# Reading a minibinder's interface with a STAS domain

Our starting design is a 66-residue minibinder that sets a loop and two helices against a STAS domain-containing protein from Planctomycetaceae.

Target sequence: MIDLAEGWSLTVDEGPEWLFFRLSQVSDEHELEPELAKVVWRHAEQRGRKRLVFELDHHTLLSSYLIGQLVLLHKRAEIEGGVFRLCDFAEYAHQALARMGMASRFPNYRNREDAVMGHLPQTRV

Starting binder: NNLGIITDEEIKKVLSYVLREALQDLRETGSERAIKLLGRFFESFKDVQEITGITAEEFIEFLKNN

In silico complex, binder last:
Amino acid sequence: MIDLAEGWSLTVDEGPEWLFFRLSQVSDEHELEPELAKVVWRHAEQRGRKRLVFELDHHTLLSSYLIGQLVLLHKRAEIEGGVFRLCDFAEYAHQALARMGMASRFPNYRNREDAVMGHLPQTRV
Amino acid sequence: NNLGIITDEEIKKVLSYVLREALQDLRETGSERAIKLLGRFFESFKDVQEITGITAEEFIEFLKNN
Repeated sequence: MIDLAEGWSLTVDEGPEWLFFRLSQVSDEHELEPELAKVVWRHAEQRGRKRLVFELDHHTLLSSYLIGQLVLLHKRAEIEGGVFRLCDFAEYAHQALARMGMASRFPNYRNREDAVMGHLPQTRV
Repeated sequence: NNLGIITDEEIKKVLSYVLREALQDLRETGSERAIKLLGRFFESFKDVQEITGITAEEFIEFLKNN
């Protein structure tokens, strides 16, 4: 459990070469979105990892601000020679990414295992 | 250019969308939350420049042309 911001929860699980993050909104109040990219990358650096998988709880809305944070994480991982992937996004959240032109940059991997293995989801459903 | 590399153009598009949504929210609500979100956006732009090399001047020029 990582302390992120009031009303938000970020959990982290460690694999041998990967870190797995899950973001949840734990309050129904109108809390300000977290500085997700800063927190996630700081923890990745502290653990010496740059291969990251990110999940969003299905009850958490994916705002444009949070999408911007995901884009920064993707770019930062790319620059550092790592990878940043998403898995198990609700269709609504993935459509929000698509509206901002980011669907091809963020395939919606089915689960953590597929994200680690790079097993892309079917592109036509 | 689809090999997982996010381009500067794509980053600027996403950032402009975020900024424009925050400005619209401020315009419609006038809320303290909208003001705080805009402040957060401008502070995060320092991280954008550090990570990507996109300067504030480049972003402003993008906004003018798009």

The binder's opening loop runs along the target's H74, K75, E78 and R105. Helix 1 lies across target residues S64, Y65, V71, M100 and M102, while helix 2 reaches from the loop around L32 to L72 and R76.

All the structures here are modeled, so every effect on binding is a prediction rather than a measurement. Each mutant is compared with the template, the best design so far. Replacements are always in the binder.

## V14I

Binder V14, in helix 1, rests against the target's V71, M100 and M102. Could you say whether isoleucine is a favorable change?

The prediction is neutral, and the template stands. I14 keeps the same partners, suggesting that this greasy patch accepts one more carbon.

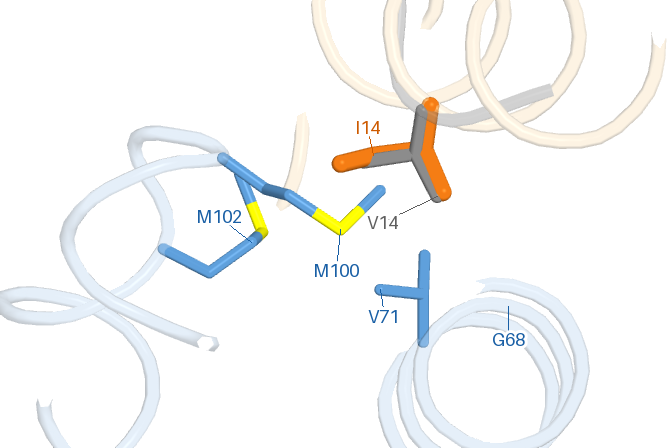
V14I beside G68, V71, M100 and M102, with the old side chain gray, the new one orange and target residues blue. Here and below, any dashes link polar atoms that lie close in one sampled model; a bond that most other predictions lack is treated as absent in the text.

## Y17S

Y17, a turn further along, lies on the target's S64 and M100. Would serine leave the binder binding any differently?

Essentially no differently, by prediction, so we keep tyrosine. S17 only grazes M100, which suggests that the ring's contacts contribute little.

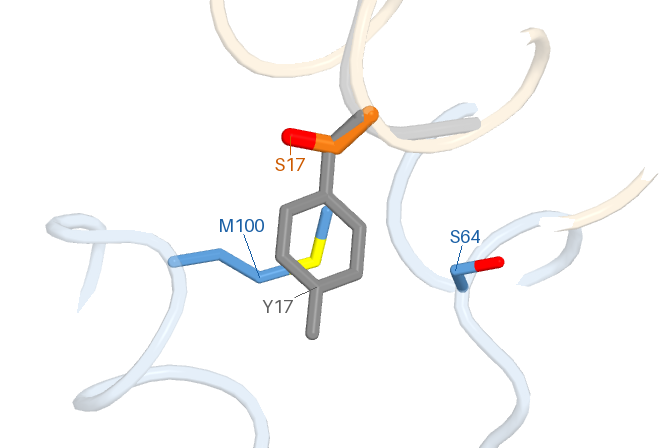
Y17S with target residues S64 and M100.

## I5D and R40Q

In the binder's loop, I5 touches target E78 and makes a backbone hydrogen bond to R105. In helix 2, R40 lies against target L32, E35 and Y65 and hydrogen-bonds to the E33 backbone. Replace both: gain, loss or wash?

A predicted gain, and this mutant becomes the template. D5 keeps the old contacts, though it puts a negative charge near E78. Q40 keeps all but E35. Elsewhere, binder L3 meets target S104, G4 forms a backbone hydrogen bond to R105, and L37 reaches E33, while I6 leaves V71. A better-seated loop may help, but we cannot credit either replacement alone.

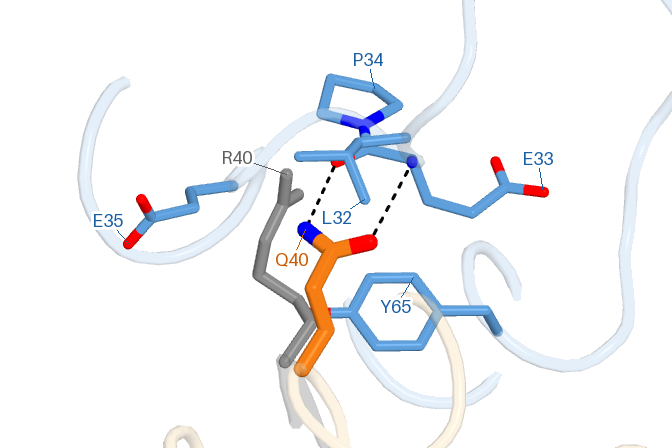
R40Q with target residues L32, E33, P34, E35 and Y65.

## R33E and F41L

Both sit in helix 2, where R33 now only brushes the target's H30, E31 and E33, and F41 skims Y65. Is this mutant a stronger binder?

No, it is predicted to be weaker, and we set it aside. Binder E33 finds no lasting partner, although L41 settles against Y65. A negative charge beside an acidic target loop is a plausible cost, but the two replacements cannot be separated.

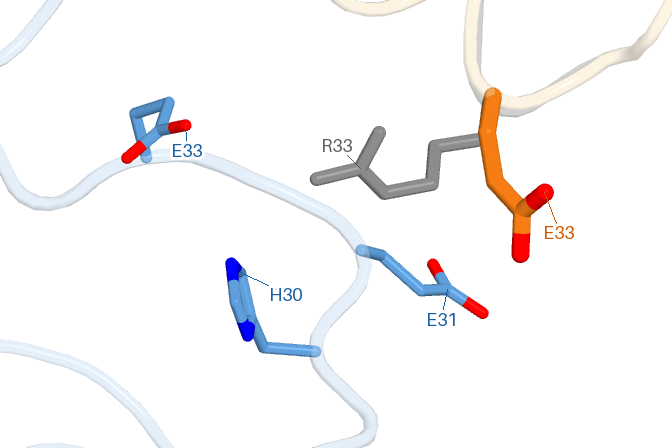
R33E with target residues H30, E31 and E33.

## L3Y and V14N

Loop residue L3 touches target S104, and V14 sits against V71, M100 and M102. Is binding impaired by tyrosine and asparagine here?

Yes, predicted binding suffers, so neither is kept. Y3 hardly reaches S104, and the loop loses G4's hydrogen bond to R105. N14 hydrogen-bonds to the target's S64 backbone and retains M100, but gives up V71 and M102. A polar amide probably suits that nonpolar patch poorly, though Y3 may share the blame.

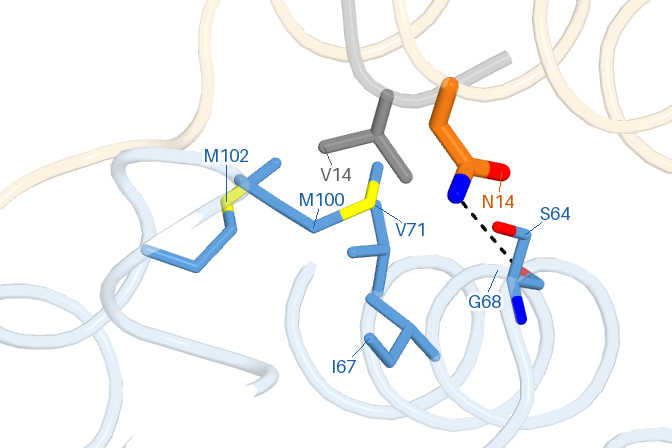
V14N with target residues S64, I67, G68, V71, M100 and M102.

## L37Y and I51K

In helix 2, L37 contacts target L32 and E33, and I51 leans on K75 and R76. Would you call this pair of replacements favorable?

It is predicted to be strongly unfavorable, and the template stays. Y37 trades L32 for Y65, while K51 leaves K75 and puts a positive charge beside R76. Repulsion and a poorly fitting ring could each contribute.

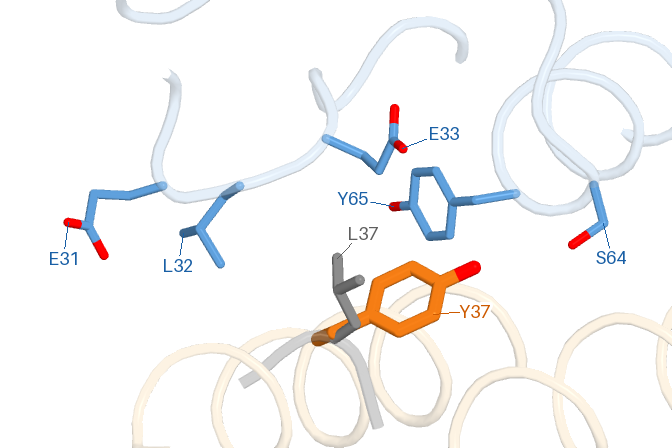
L37Y with target residues E31, L32, E33, S64 and Y65.

## E10K

E10, in helix 1, touches target M102 and forms a salt bridge with R105. Would reversing its charge make any difference?

Yes, the mutant is expected to bind more weakly, so glutamate stays. K10 still touches M102, but cannot pair with the arginine. The lost salt bridge is the likely cause.

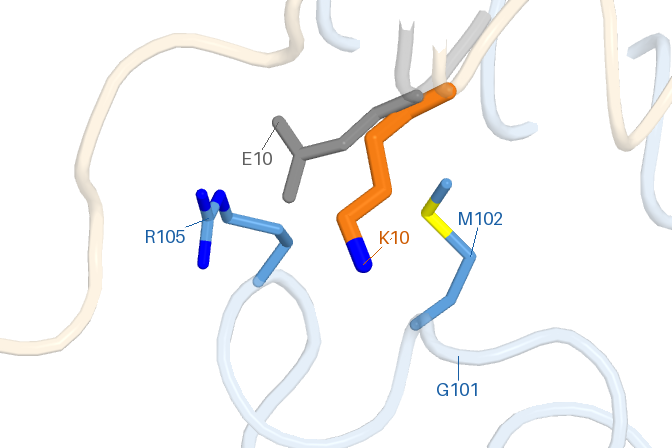
E10K with target residues G101, M102 and R105.

## I6N

Loop residue I6 nestles against the target's H74, E78 and R105, with backbone hydrogen bonds to K75 and E78. Is asparagine a gain, a loss or a wash?

A large predicted loss, and we discard it. N6 hydrogen-bonds to H74, but the former packing and backbone bonds disappear, and neighboring L3 and D5 lose contacts too. The nonpolar side chain appears to hold the loop in place.

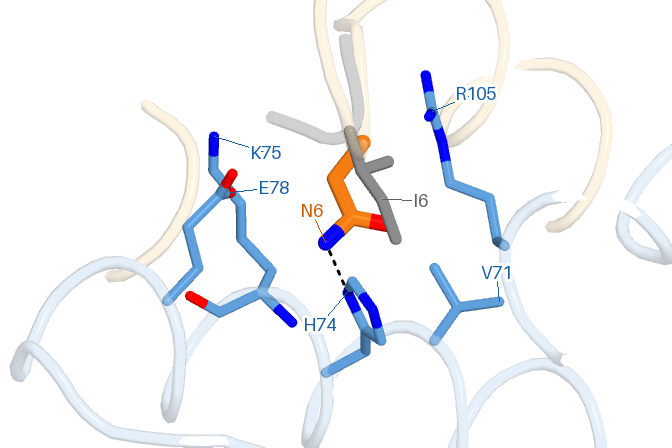
I6N with target residues V71, H74, K75, E78 and R105.

## V14H

Return to V14 and its target partners V71, M100 and M102. Does histidine make a stronger binder?

No, a far weaker one by prediction, and valine remains. H14 hydrogen-bonds to the backbone of target S64 and G68 and touches I67, G68 and M100, abandoning V71 and M102. The new hydrogen bonds apparently cannot repay the lost nonpolar fit.

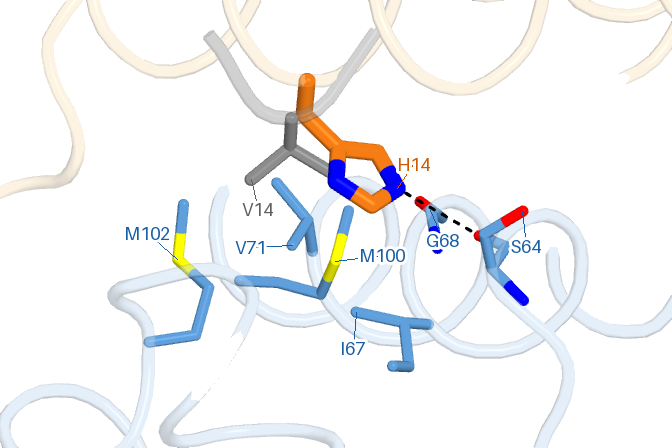
V14H with target residues S64, I67, G68, V71, M100 and M102.

## I51V

I51 rests on the target's K75 and R76. Does shortening it to valine impair binding?

No, predicted binding is preserved, leaving the template unchanged. V51 keeps both partners and also meets L72. A smaller uncharged group seems sufficient beside the hydrocarbon stems of these basic residues.

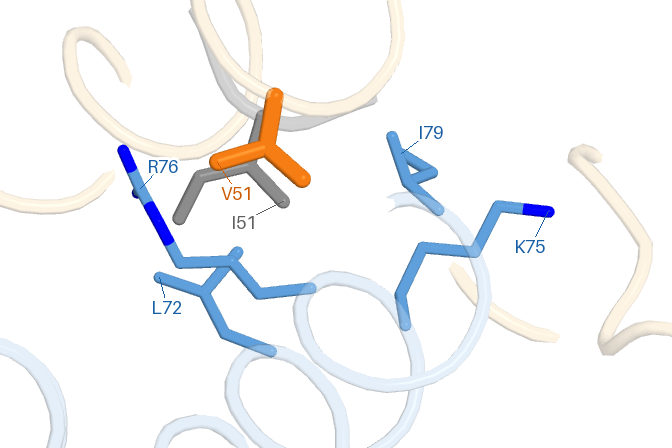
I51V with target residues L72, K75, R76 and I79.

## I6L

I6 lies against target H74, E78 and R105. Is its isomer, leucine, a favorable change?

The models find it neither favorable nor harmful, so isoleucine stays. L6 contacts H74, K75, M102 and R105 and preserves the backbone bonds to K75 and E78. Set beside asparagine, this suggests that nonpolar character matters more than exact branching.

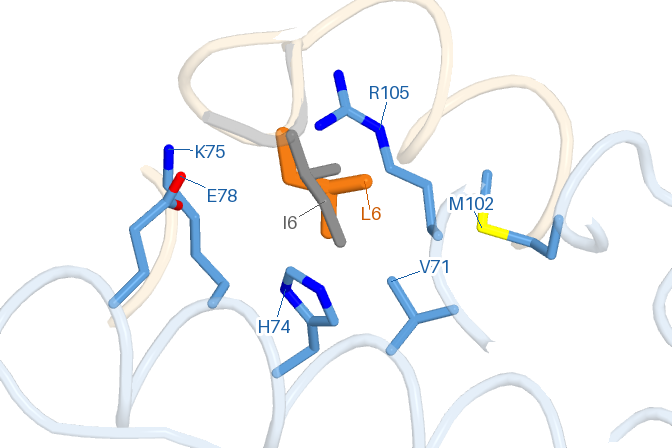
I6L with target residues V71, H74, K75, E78, M102 and R105.

## L37I

L37 meets the target's loop at L32 and E33. Would isoleucine bind any differently?

No real difference is predicted, and we keep leucine. I37 touches the same residues, as we might expect from a side chain of equal size and similar chemistry.

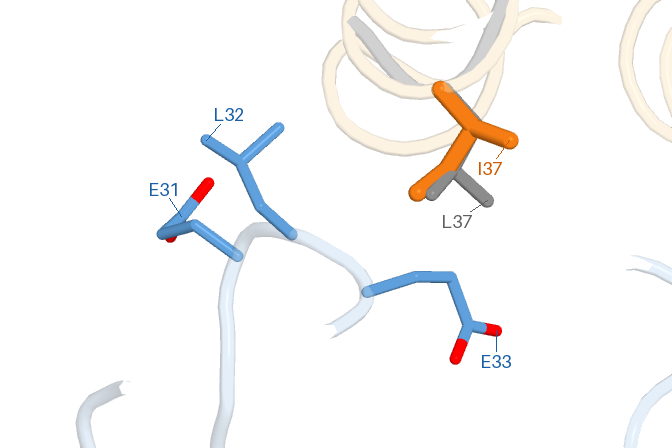
L37I with target residues E31, L32 and E33.

## I11V

I11, in helix 1, lies against target K75. What about valine: gain, loss or wash?

A predicted wash, so the template holds. V11 still reaches K75, and the missing carbon seems dispensable.

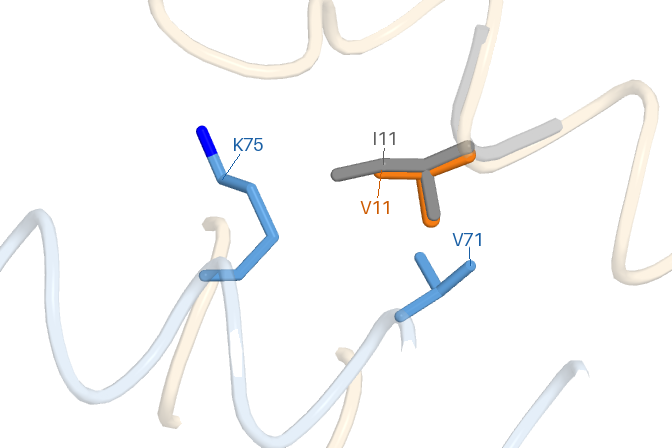
I11V with target residues V71 and K75.

## V14W

Now put tryptophan where V14 meets the target's V71, M100 and M102. Is this a stronger binder?

No, it is computed to be much weaker, and is dropped. W14 hydrogen-bonds to the S64 backbone and touches G68 and M100, but loses V71 and M102. Binder V18 also comes away from target Y65. Hydrophobicity alone seems insufficient, since the ring is probably too large for the space valine fills.

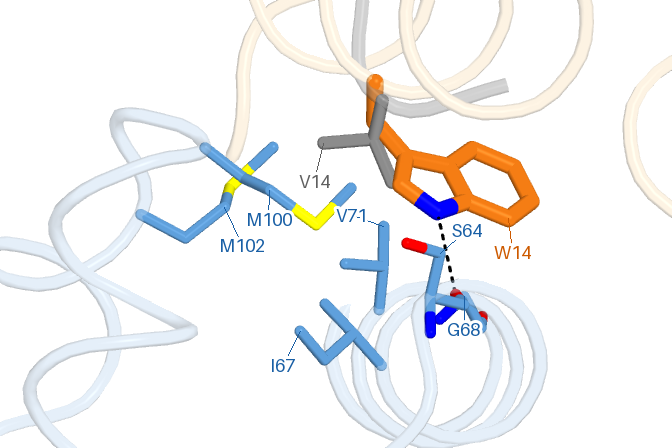
V14W with target residues S64, I67, G68, V71, M100 and M102.

## E10Q and K36F

E10 pairs with target R105 and touches M102, while K36, in helix 2, lies on L32. Do these replacements impair binding?

Yes, in the models they do, and neither is carried forward. F36 still contacts L32, but Q10 loses the salt bridge and only skims G101, M102 and R105. This agrees with E10K in pointing to the negative charge, though F36 may also contribute.

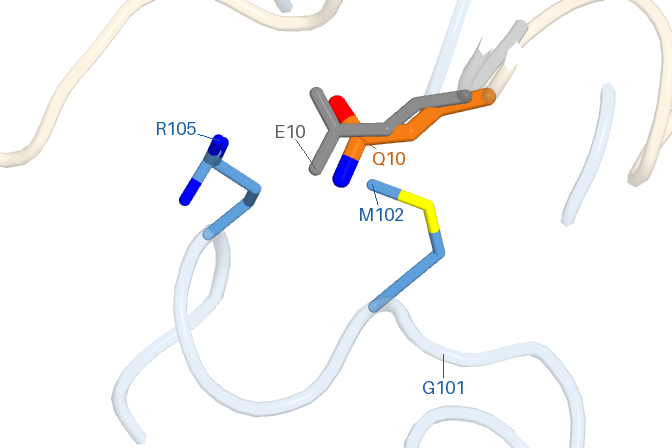
E10Q with target residues G101, M102 and R105.

## S44F

S44, in helix 2, makes only glancing contact with target Y65. Would you expect phenylalanine to be favorable?

Yes, it is predicted to be favorable, and this mutant becomes the template. F44 spreads across Y65, G68 and L72. Because glycine has no side chain, G68 probably leaves a hollow that the ring can fill. Binder Y17 and R33 also gain hydrogen bonds to the backbone of target R99 and E31, respectively, while I51 shifts from K75 to L72 and V48 loses L72.

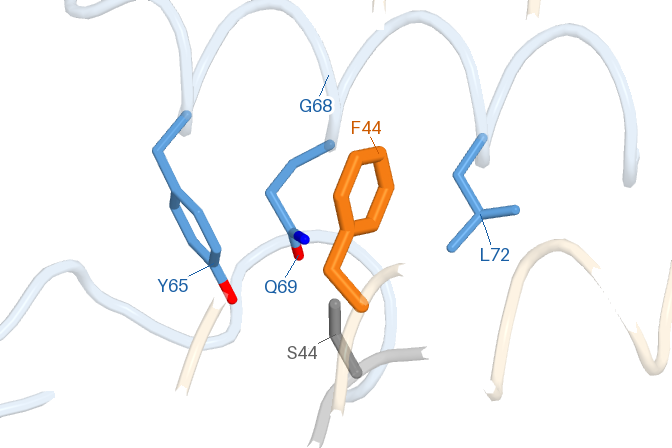
S44F with target residues Y65, G68, Q69 and L72.

## V14W and E21H

In this template, V14 still contacts target V71, M100 and M102, and E21, further along helix 1, hydrogen-bonds to S64. Would replacing both change binding?

Yes, predicted binding is far weaker, and we retain the template. W14 again leaves V71 and M102, now touching S64, I67, G68 and M100, while H21 has no stable partner. Tryptophan was already costly alone, so we cannot tell what losing E21 adds.

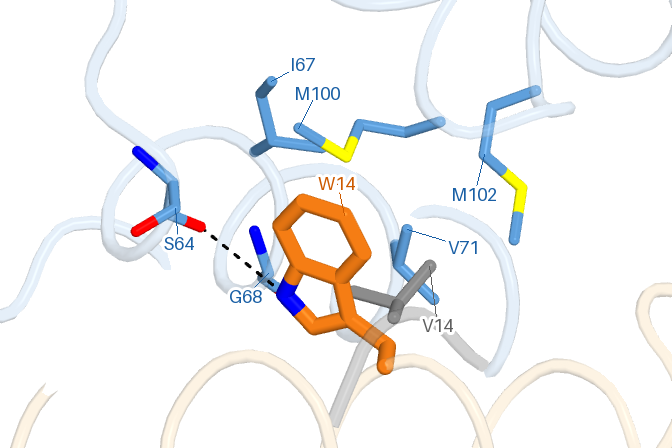
V14W with target residues S64, I67, G68, V71, M100 and M102.

## What does this target want from a binder?

The best design carries I5D, R40Q and S44F. It is predicted to bind far better than the start, with a confidently modeled interface.

Final binder: NNLGDITDEEIKKVLSYVLREALQDLRETGSERAIKLLGQFFEFFKDVQEITGITAEEFIEFLKNN

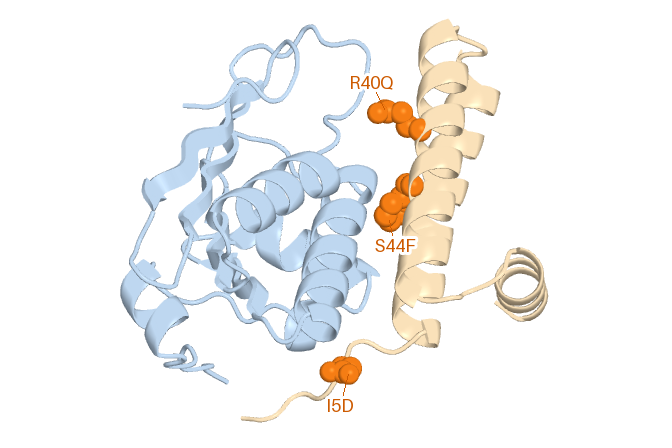
The final complex, with the target pale blue, the binder pale orange and side chains that differ from the start as orange spheres.

The predictions favor isoleucine or leucine at binder position 6, beside target H74 and R105, with the loop's backbone hydrogen bonds intact. They favor glutamate at 10 to pair with R105, and valine or isoleucine at 14 against V71, M100 and M102. At 44, they favor phenylalanine over serine to cover Y65, G68 and L72. D5 and Q40 are supported only as a pair. Similar aliphatic side chains are tolerated at 11, 37 and 51, as is serine at 17.

They argue against asparagine at 6, lysine at 10, and large rings or polar groups at 14, even where these make new hydrogen bonds. More tentatively, since those replacements had partners, they discourage a negative charge at 33 beside the target's acidic loop and a positive charge at 51 beside R76.